# Side-chain swaps in a nanobody against a bacterial C2H2-type domain-containing protein

The surface that this nanobody covered on its target, a bacterial C2H2-type domain-containing protein, was built from loops, strands and a stretch of helix. It mixed acidic side chains with aromatic rings and small nonpolar groups.

Target sequence: MYKCPVCGYKGLEAPPYESGSPSFEICPSCGTEFGYDDAETDHATLRHVWIEAGAKWWSSSTCPPPGWNPYEQLREAKLPSN

Starting nanobody: QVQLVESGGGLVQTGGSLRLSCAASGRTSIIRTMGWFRQAPGKEREFVSSINLDDGSTFYANSVKGRFTISRDNAKNTVYLQMNSLKAEDTAVYYCAADKFNYSPGFGYVLRDYWGQGTQVTVSS

Modelled complex:
Amino acid sequence: MYKCPVCGYKGLEAPPYESGSPSFEICPSCGTEFGYDDAETDHATLRHVWIEAGAKWWSSSTCPPPGWNPYEQLREAKLPSN
Amino acid sequence: QVQLVESGGGLVQTGGSLRLSCAASGRTSIIRTMGWFRQAPGKEREFVSSINLDDGSTFYANSVKGRFTISRDNAKNTVYLQMNSLKAEDTAVYYCAADKFNYSPGFGYVLRDYWGQGTQVTVSS
Repeated sequence: MYKCPVCGYKGLEAPPYESGSPSFEICPSCGTEFGYDDAETDHATLRHVWIEAGAKWWSSSTCPPPGWNPYEQLREAKLPSN
Repeated sequence: QVQLVESGGGLVQTGGSLRLSCAASGRTSIIRTMGWFRQAPGKEREFVSSINLDDGSTFYANSVKGRFTISRDNAKNTVYLQMNSLKAEDTAVYYCAADKFNYSPGFGYVLRDYWGQGTQVTVSS
């Protein structure tokens, strides 16, 4: 399992980038698609947008892990929450 | 990834009505919000209306409240803007927009991920 560099979610199935190639995986927590959303927008900006949207669990087809808290997720990943 | 195609624009007299349509295609499952912006010549693009695709909540700019209604047909991946009691100041190119996030307030910045090519609405006096 791999960590999302945008929101700190730890359950990615692939590394976001491997040898310069994006995974095209969509993080279920923040909705970032690696190779598309981050092609011309940096991860800090994508994080800010997600937080401004309320830092909600993005996926409509999966549930957040039990006890999921997006601000705890950011803190544990040492990512800014503002 | 997502394409948006507007239709329904045209020429109409003051007090008239038009209905705009926006059909989404491609990876539509990633869209959470759809809406409308407009741009008159020489002016900034401005927010008109939006709809949250998860819960159906709608939002309107003050200048169109009571005259315009946004609605959706999820089976066709299509949103509509019913424009009634049209005024000369409603003359603009109307753009459909879509976003991966659901926002309520501050609408102008949240509908920037995907844009249609626009449809002209002209209201003559």

Residues are numbered sequentially along each chain, without an antibody numbering scheme. All structures and binding effects described here came from computation rather than experiment. Each variant carried one swap in the running best, which at first was the starting nanobody.

## K100→V

Swapping K100 in the binder's CDR3 for valine was expected to reduce affinity. The lysine had formed a salt bridge with target D37, hydrogen-bonded to the backbone of target G31, and met target W58 through packing and a main-chain hydrogen bond. Valine lacks both its reach and its charge, which may explain why the variant could not be placed reliably.

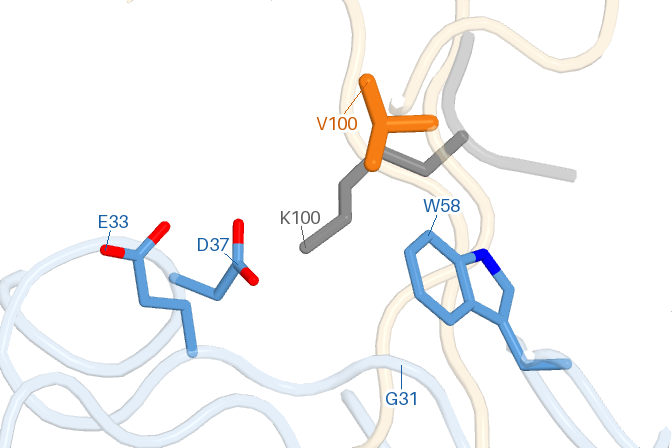
K100→V laid onto the earlier pose, with the old side chain gray, the new one orange, and target G31, E33, D37 and W58 blue. The close-ups each come from a single predicted structure, whose polar contacts are dashed; a bond that most other predictions lack is treated as absent in the text.

## K100→I

With isoleucine at the same position, the nanobody was predicted to bind more weakly. No dependable binding arrangement emerged. Although larger than valine, isoleucine is equally unable to pair with target D37, so extra hydrocarbon was apparently no substitute for the lysine's amino group.

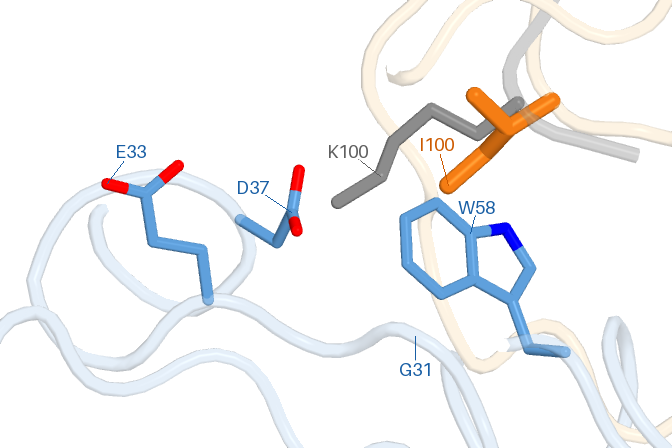
K100→I laid onto the earlier pose, beside target G31, E33, D37 and W58.

## K100→D

The modelled interface deteriorated when K100 became aspartate. The binder's placement was again uncertain. In the original arrangement, this short acidic side chain would have faced a region containing target E33 and D37, plausibly turning attraction into repulsion. Lysine was retained.

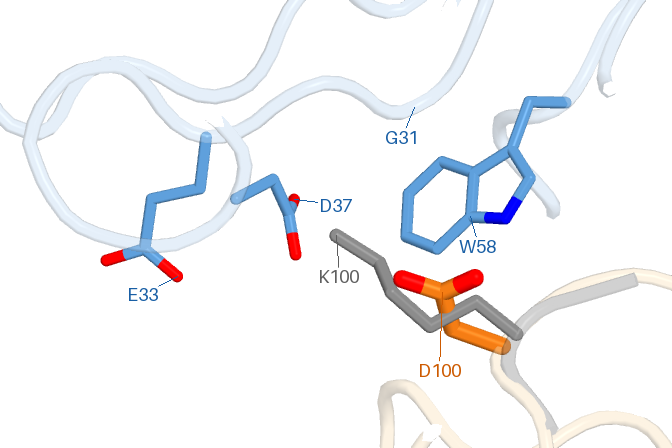
K100→D laid onto the earlier pose, near target G31, E33, D37 and W58.

## I30→E

In CDR1, the swap I30→E was expected to reduce affinity. Isoleucine had rested against the ring of target W58, whereas the glutamate variant had no trustworthy pose. A carboxylate is costly to strip of water and probably suited this nonpolar contact poorly.

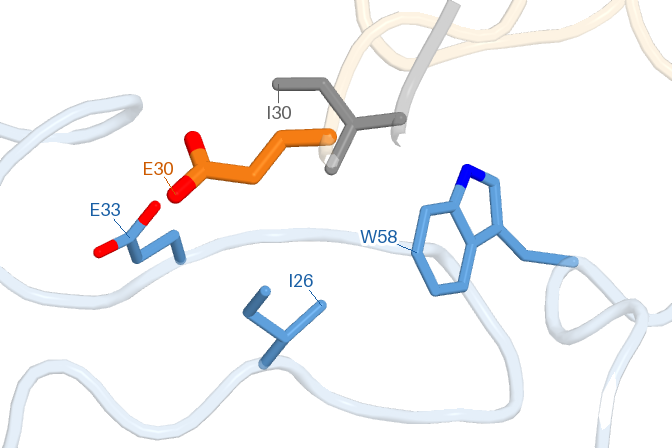
I30→E with target I26, E33 and W58.

## D113→P

Replacing D113 in CDR3 with proline was expected to enhance affinity greatly, and this variant became the running best. Aspartate had made no lasting contact, but the proline's backbone hydrogen-bonded to target Y36, and the binder shifted position.

Binder K100 exchanged its hydrogen bond to target G31 for a salt bridge with target E33 and contact with target I26, while binder F101 settled against target G31. Binder R27 lost its salt bridge to target E33, and binder R32 its packing against target W58. Proline restricts the backbone and may have favored this loop shape, though removing a negative charge near an acidic surface could also have helped.

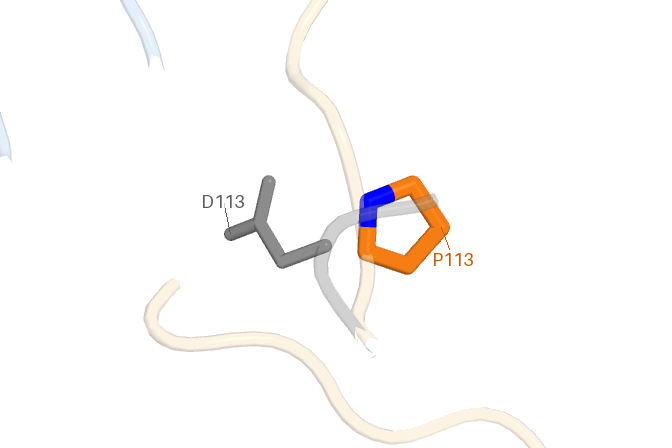
D113→P, with the old binder laid onto the new pose.

## Y114→N

The CDR3 variant Y114→N was predicted to bind more weakly than the new running best. Tyrosine had hydrogen-bonded to target E33 and leaned against target Y36, and the shorter asparagine held neither. Binder P113 also lost its bond to target Y36, while starting contacts of binder R27, R32 and K100 returned, suggesting that the tyrosine helped support the shifted arrangement.

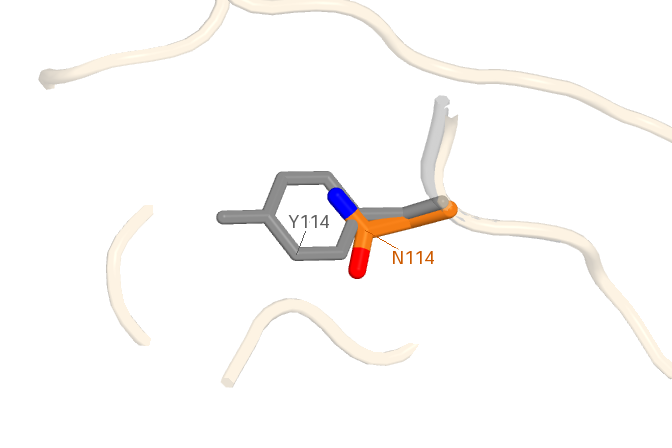
Y114→N, with the old binder superimposed on the new pose.

## V110→F

Phenylalanine in place of CDR3 residue V110 made the modelled interface deteriorate sharply. Valine had only grazed target V49 on the helix, and the larger ring found no stable partner. Salt bridges appeared from binder R27 to target E33 and from binder R112 to target E40, so the contacts do not explain the large loss. The added bulk may have disturbed the loop.

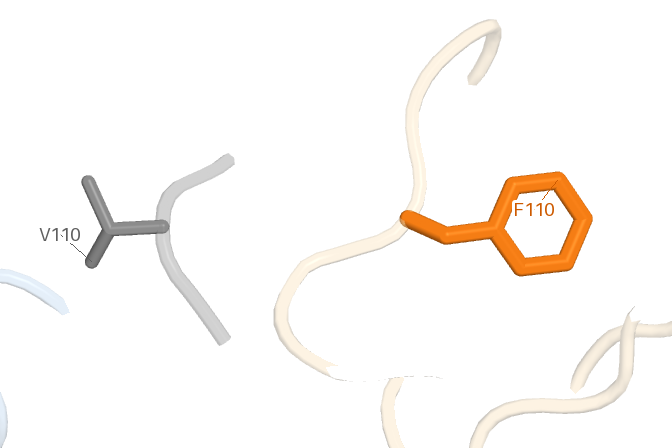
V110→F, with the old binder laid onto the new pose.

## R112→M

Changing R112 in CDR3 to methionine was expected to reduce affinity substantially. Arginine had lain against target Y36, and without it the binder could not be positioned with confidence. Methionine is also long and flexible, so the missing feature was probably the flat, positively charged tip, which suits aromatic rings and acidic surroundings.

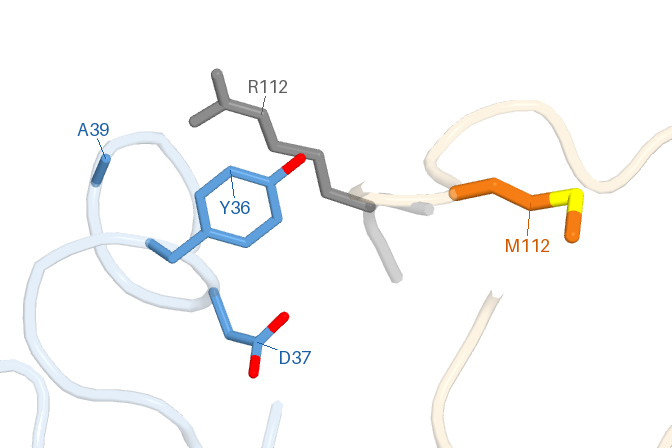
R112→M laid onto the earlier pose, beside target Y36, D37 and A39.

## Y114→P

With Y114→P, the nanobody was predicted to bind far more weakly. Proline kept none of the tyrosine's interactions with target E33 and Y36. The binder moved and regained some starting contacts, but its P113 released target Y36, and its K100 left target I26 and E33. Beyond the loss of the aromatic ring, consecutive prolines may have constrained the loop unfavorably.

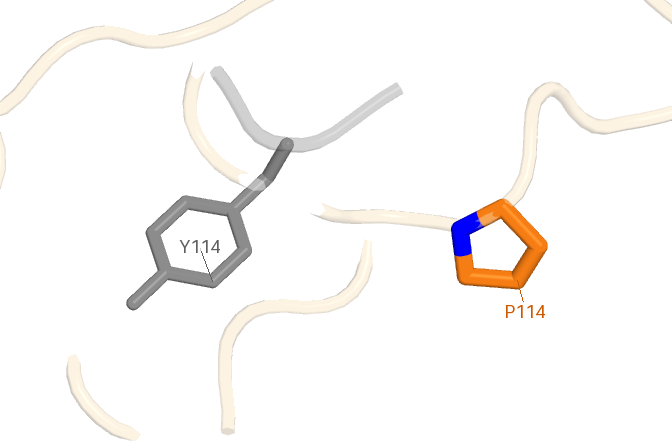
Y114→P, with the old binder overlaid on the new pose.

## I30→M

The modelled interface deteriorated with methionine at CDR1 position 30. The new side chain preserved isoleucine's contact with target W58 and also reached target I26, so the contacts alone do not account for the result. A branched, less flexible side chain may simply have cost less to hold in place.

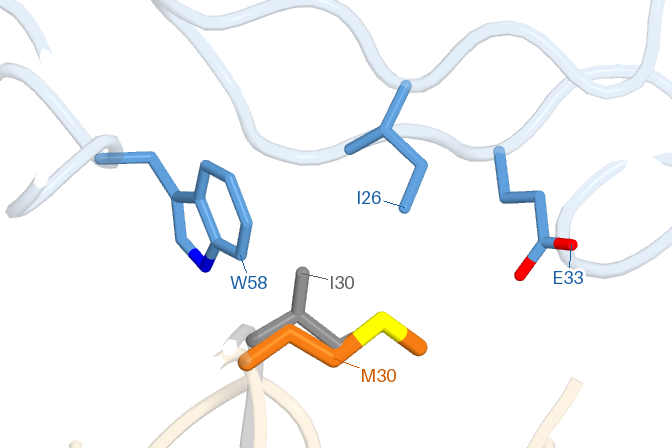
I30→M among target I26, E33 and W58.

## Y103→M

Weaker binding was predicted for the CDR3 swap Y103→M. Tyrosine had sat against A53 in the target's helix, which methionine only brushed. A broad, rigid ring probably covered this small residue more effectively than a narrow chain could.

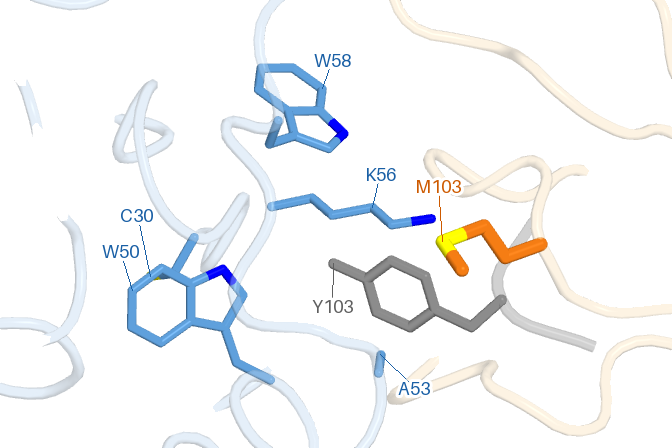
Y103→M with target C30, W50, A53, K56 and W58.

## F101→M

Exchanging F101 in CDR3 for methionine was expected to reduce affinity greatly. In the running best, phenylalanine had pressed against target G31 and W58, but the methionine variant had no well-defined placement. Glycine leaves its backbone accessible, and a flat ring may have fitted that surface better.

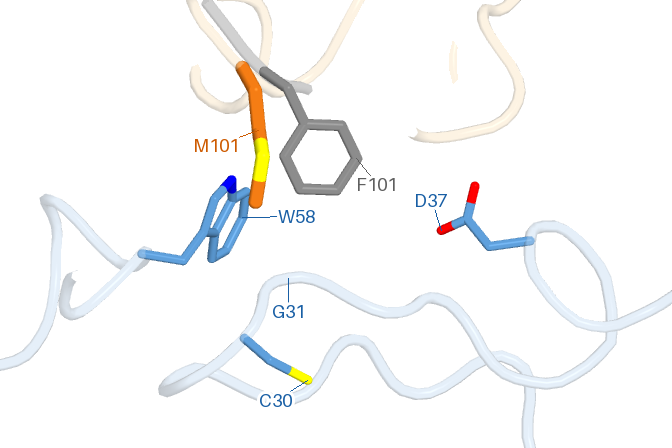
F101→M beside target C30, G31, D37 and W58.

## F101→H

With histidine at position 101, the nanobody was predicted to bind more tightly, and H101 joined P113 in the running best. The smaller ring stayed against target G31 but gave up target W58, against which binder R32 packed once more. Taken with the methionine result, this suggests that the site favored a planar side chain, with a compact, more polar ring fitting best.

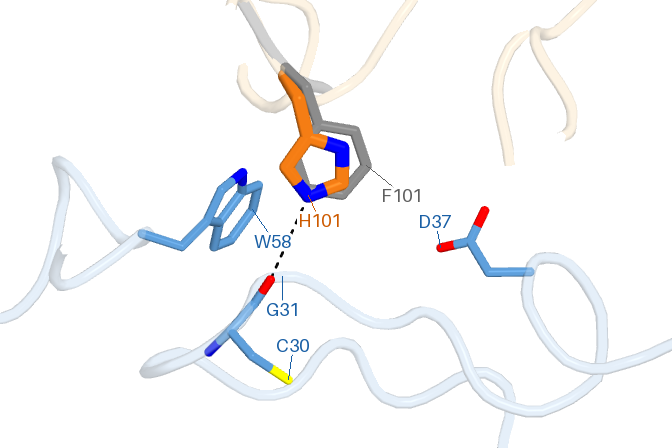
F101→H beside target C30, G31, D37 and W58.

## Y114→V

The modelled interface deteriorated markedly after Y114→V. Valine could not hydrogen-bond to target E33 and scarcely reached target Y36. New hydrogen bonds, from binder Y103 to the backbone of target C30 and from the backbone of binder R112 to target Y36, did not compensate. Like asparagine and proline, valine lacked the combination of ring and hydroxyl that this position appeared to need.

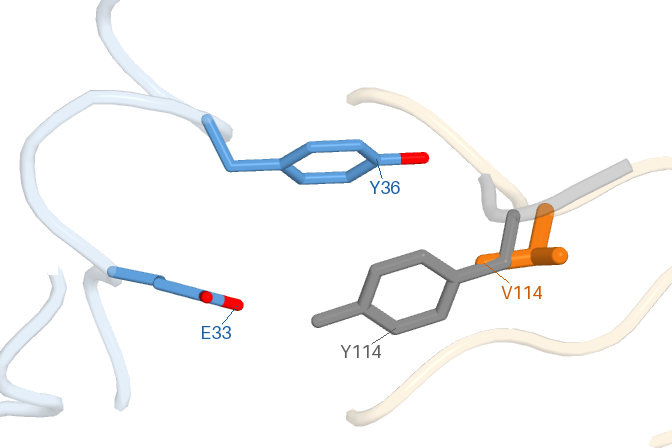
Y114→V with target E33 and Y36.

## D99→G

Replacing D99 in CDR3 with glycine improved the modelled interface, and the swap was carried forward with H101 and P113. Neither residue touched the target consistently, so direct contacts offer no explanation. Glycine may have eased the backbone next to binder K100, or losing the carboxylate may have lessened repulsion from the acidic target.

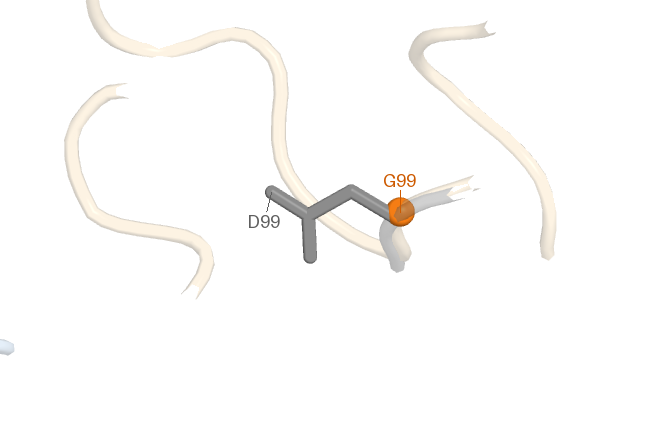
D99→G in the binder's CDR3.

## R112→K

Lysine in place of R112 was expected to reduce affinity. In the running best, arginine both lay against target Y36 and hydrogen-bonded to its backbone. Lysine kept only the packing, and new contact between binder V110 and target V49 did not make up the difference. Positive charge alone thus seemed insufficient without arginine's reach and hydrogen-bonding geometry.

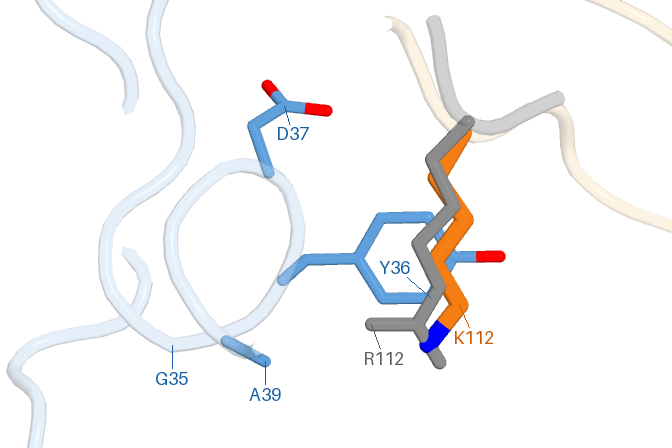
R112→K near target G35, Y36, D37 and A39.

## R32→Y

The CDR1 variant R32→Y was predicted to bind much more weakly. Yet tyrosine reproduced arginine's packing against target W58 and its hydrogen bonds to that residue's backbone and to target S60. Binder V110 even gained contact with target V49, and binder L111 with target G31 and D37. These contacts leave the outcome unexplained, although the lost positive charge is a plausible cause.

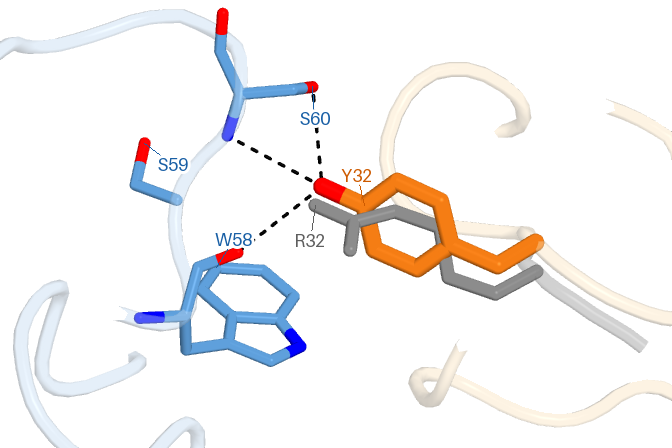
R32→Y alongside target W58, S59 and S60.

## Y103→Q

A large reduction in affinity was expected from Y103→Q. Tyrosine now spanned target A53 and K56, whereas glutamine made only glancing contact with the latter. Binder V110 gained contact with target V49 without offsetting the loss. As with methionine, a flexible chain seemed unable to replace the aromatic face.

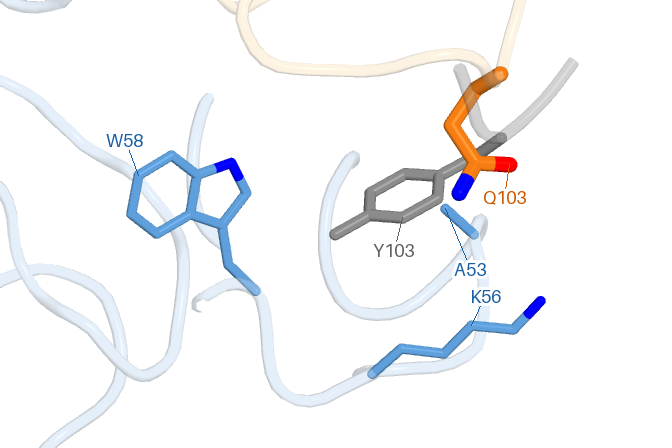
Y103→Q with target A53, K56 and W58.

## R27→F

When R27 in CDR1 became phenylalanine, the modelled interface deteriorated severely. Arginine had only skimmed target F24 and I26, and the ring made no persistent contact. Elsewhere, binder Y103 lost target A53 while binder V110 gained target V49. So large an effect from so marginal a contact may reflect longer-range charge attraction or a change in loop shape.

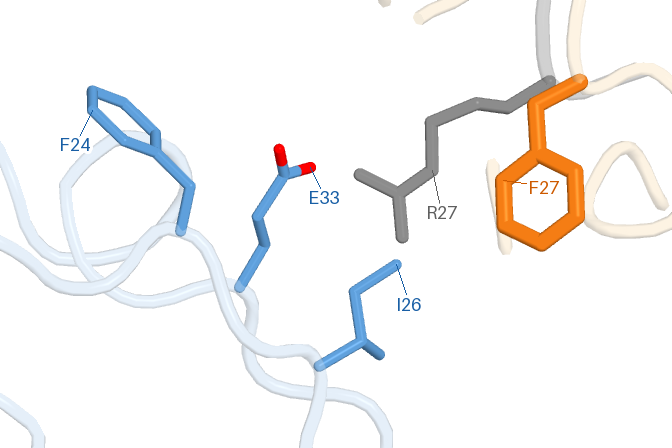
R27→F near target F24, I26 and E33.

## The design with D99→G, F101→H and D113→P

The best design overall carried these three CDR3 swaps and was predicted to bind far more tightly than the starting nanobody, with a confidently modelled interface.

Final sequence: QVQLVESGGGLVQTGGSLRLSCAASGRTSIIRTMGWFRQAPGKEREFVSSINLDDGSTFYANSVKGRFTISRDNAKNTVYLQMNSLKAEDTAVYYCAAGKHNYSPGFGYVLRPYWGQGTQVTVSS

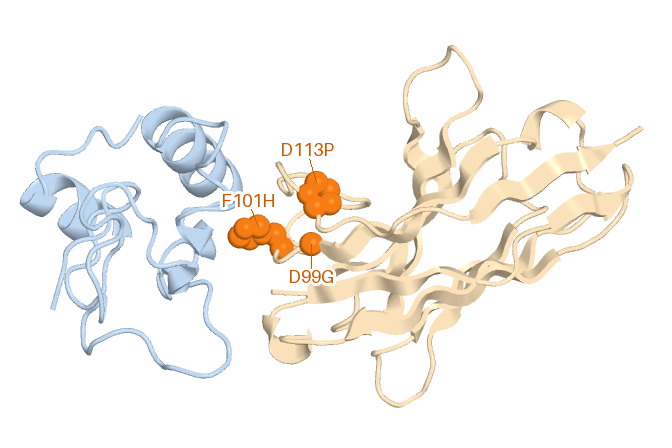
The whole final complex, with the target pale blue, the binder pale orange, and the swaps D99→G, F101→H and D113→P as orange spheres.

## What this target wants from a binder

The predictions favored a binder that engaged both the target's acids and its aromatic rings. Binder K100 supplied a long, positive side chain that bridged target E33 and D37, while its backbone bonded to target W58. That tryptophan was also flanked by the binder's branched, nonpolar I30 and by its R32, which reached target S60. Around target Y36, the preferred binder residues were arginine at 112, proline at 113 and tyrosine at 114, the last also hydrogen-bonding to target E33.

Rings were favored elsewhere on the binder too: a compact histidine at 101 against target G31, and tyrosine at 103 across target A53 and K56. Binder Y109 covered V49, E52 and A53 of the target's helix, although it was never varied. At binder positions with little or no direct contact, the predictions preferred arginine at 27, glycine at 99 and valine at 110.

The changes to avoid, according to the predictions, were removing these positive charges, shortening R112 to lysine, introducing acids at 30 or 100, replacing contacting rings with nonaromatic side chains, and placing a bulky ring at 110. Added contacts alone were no assurance of tighter predicted binding.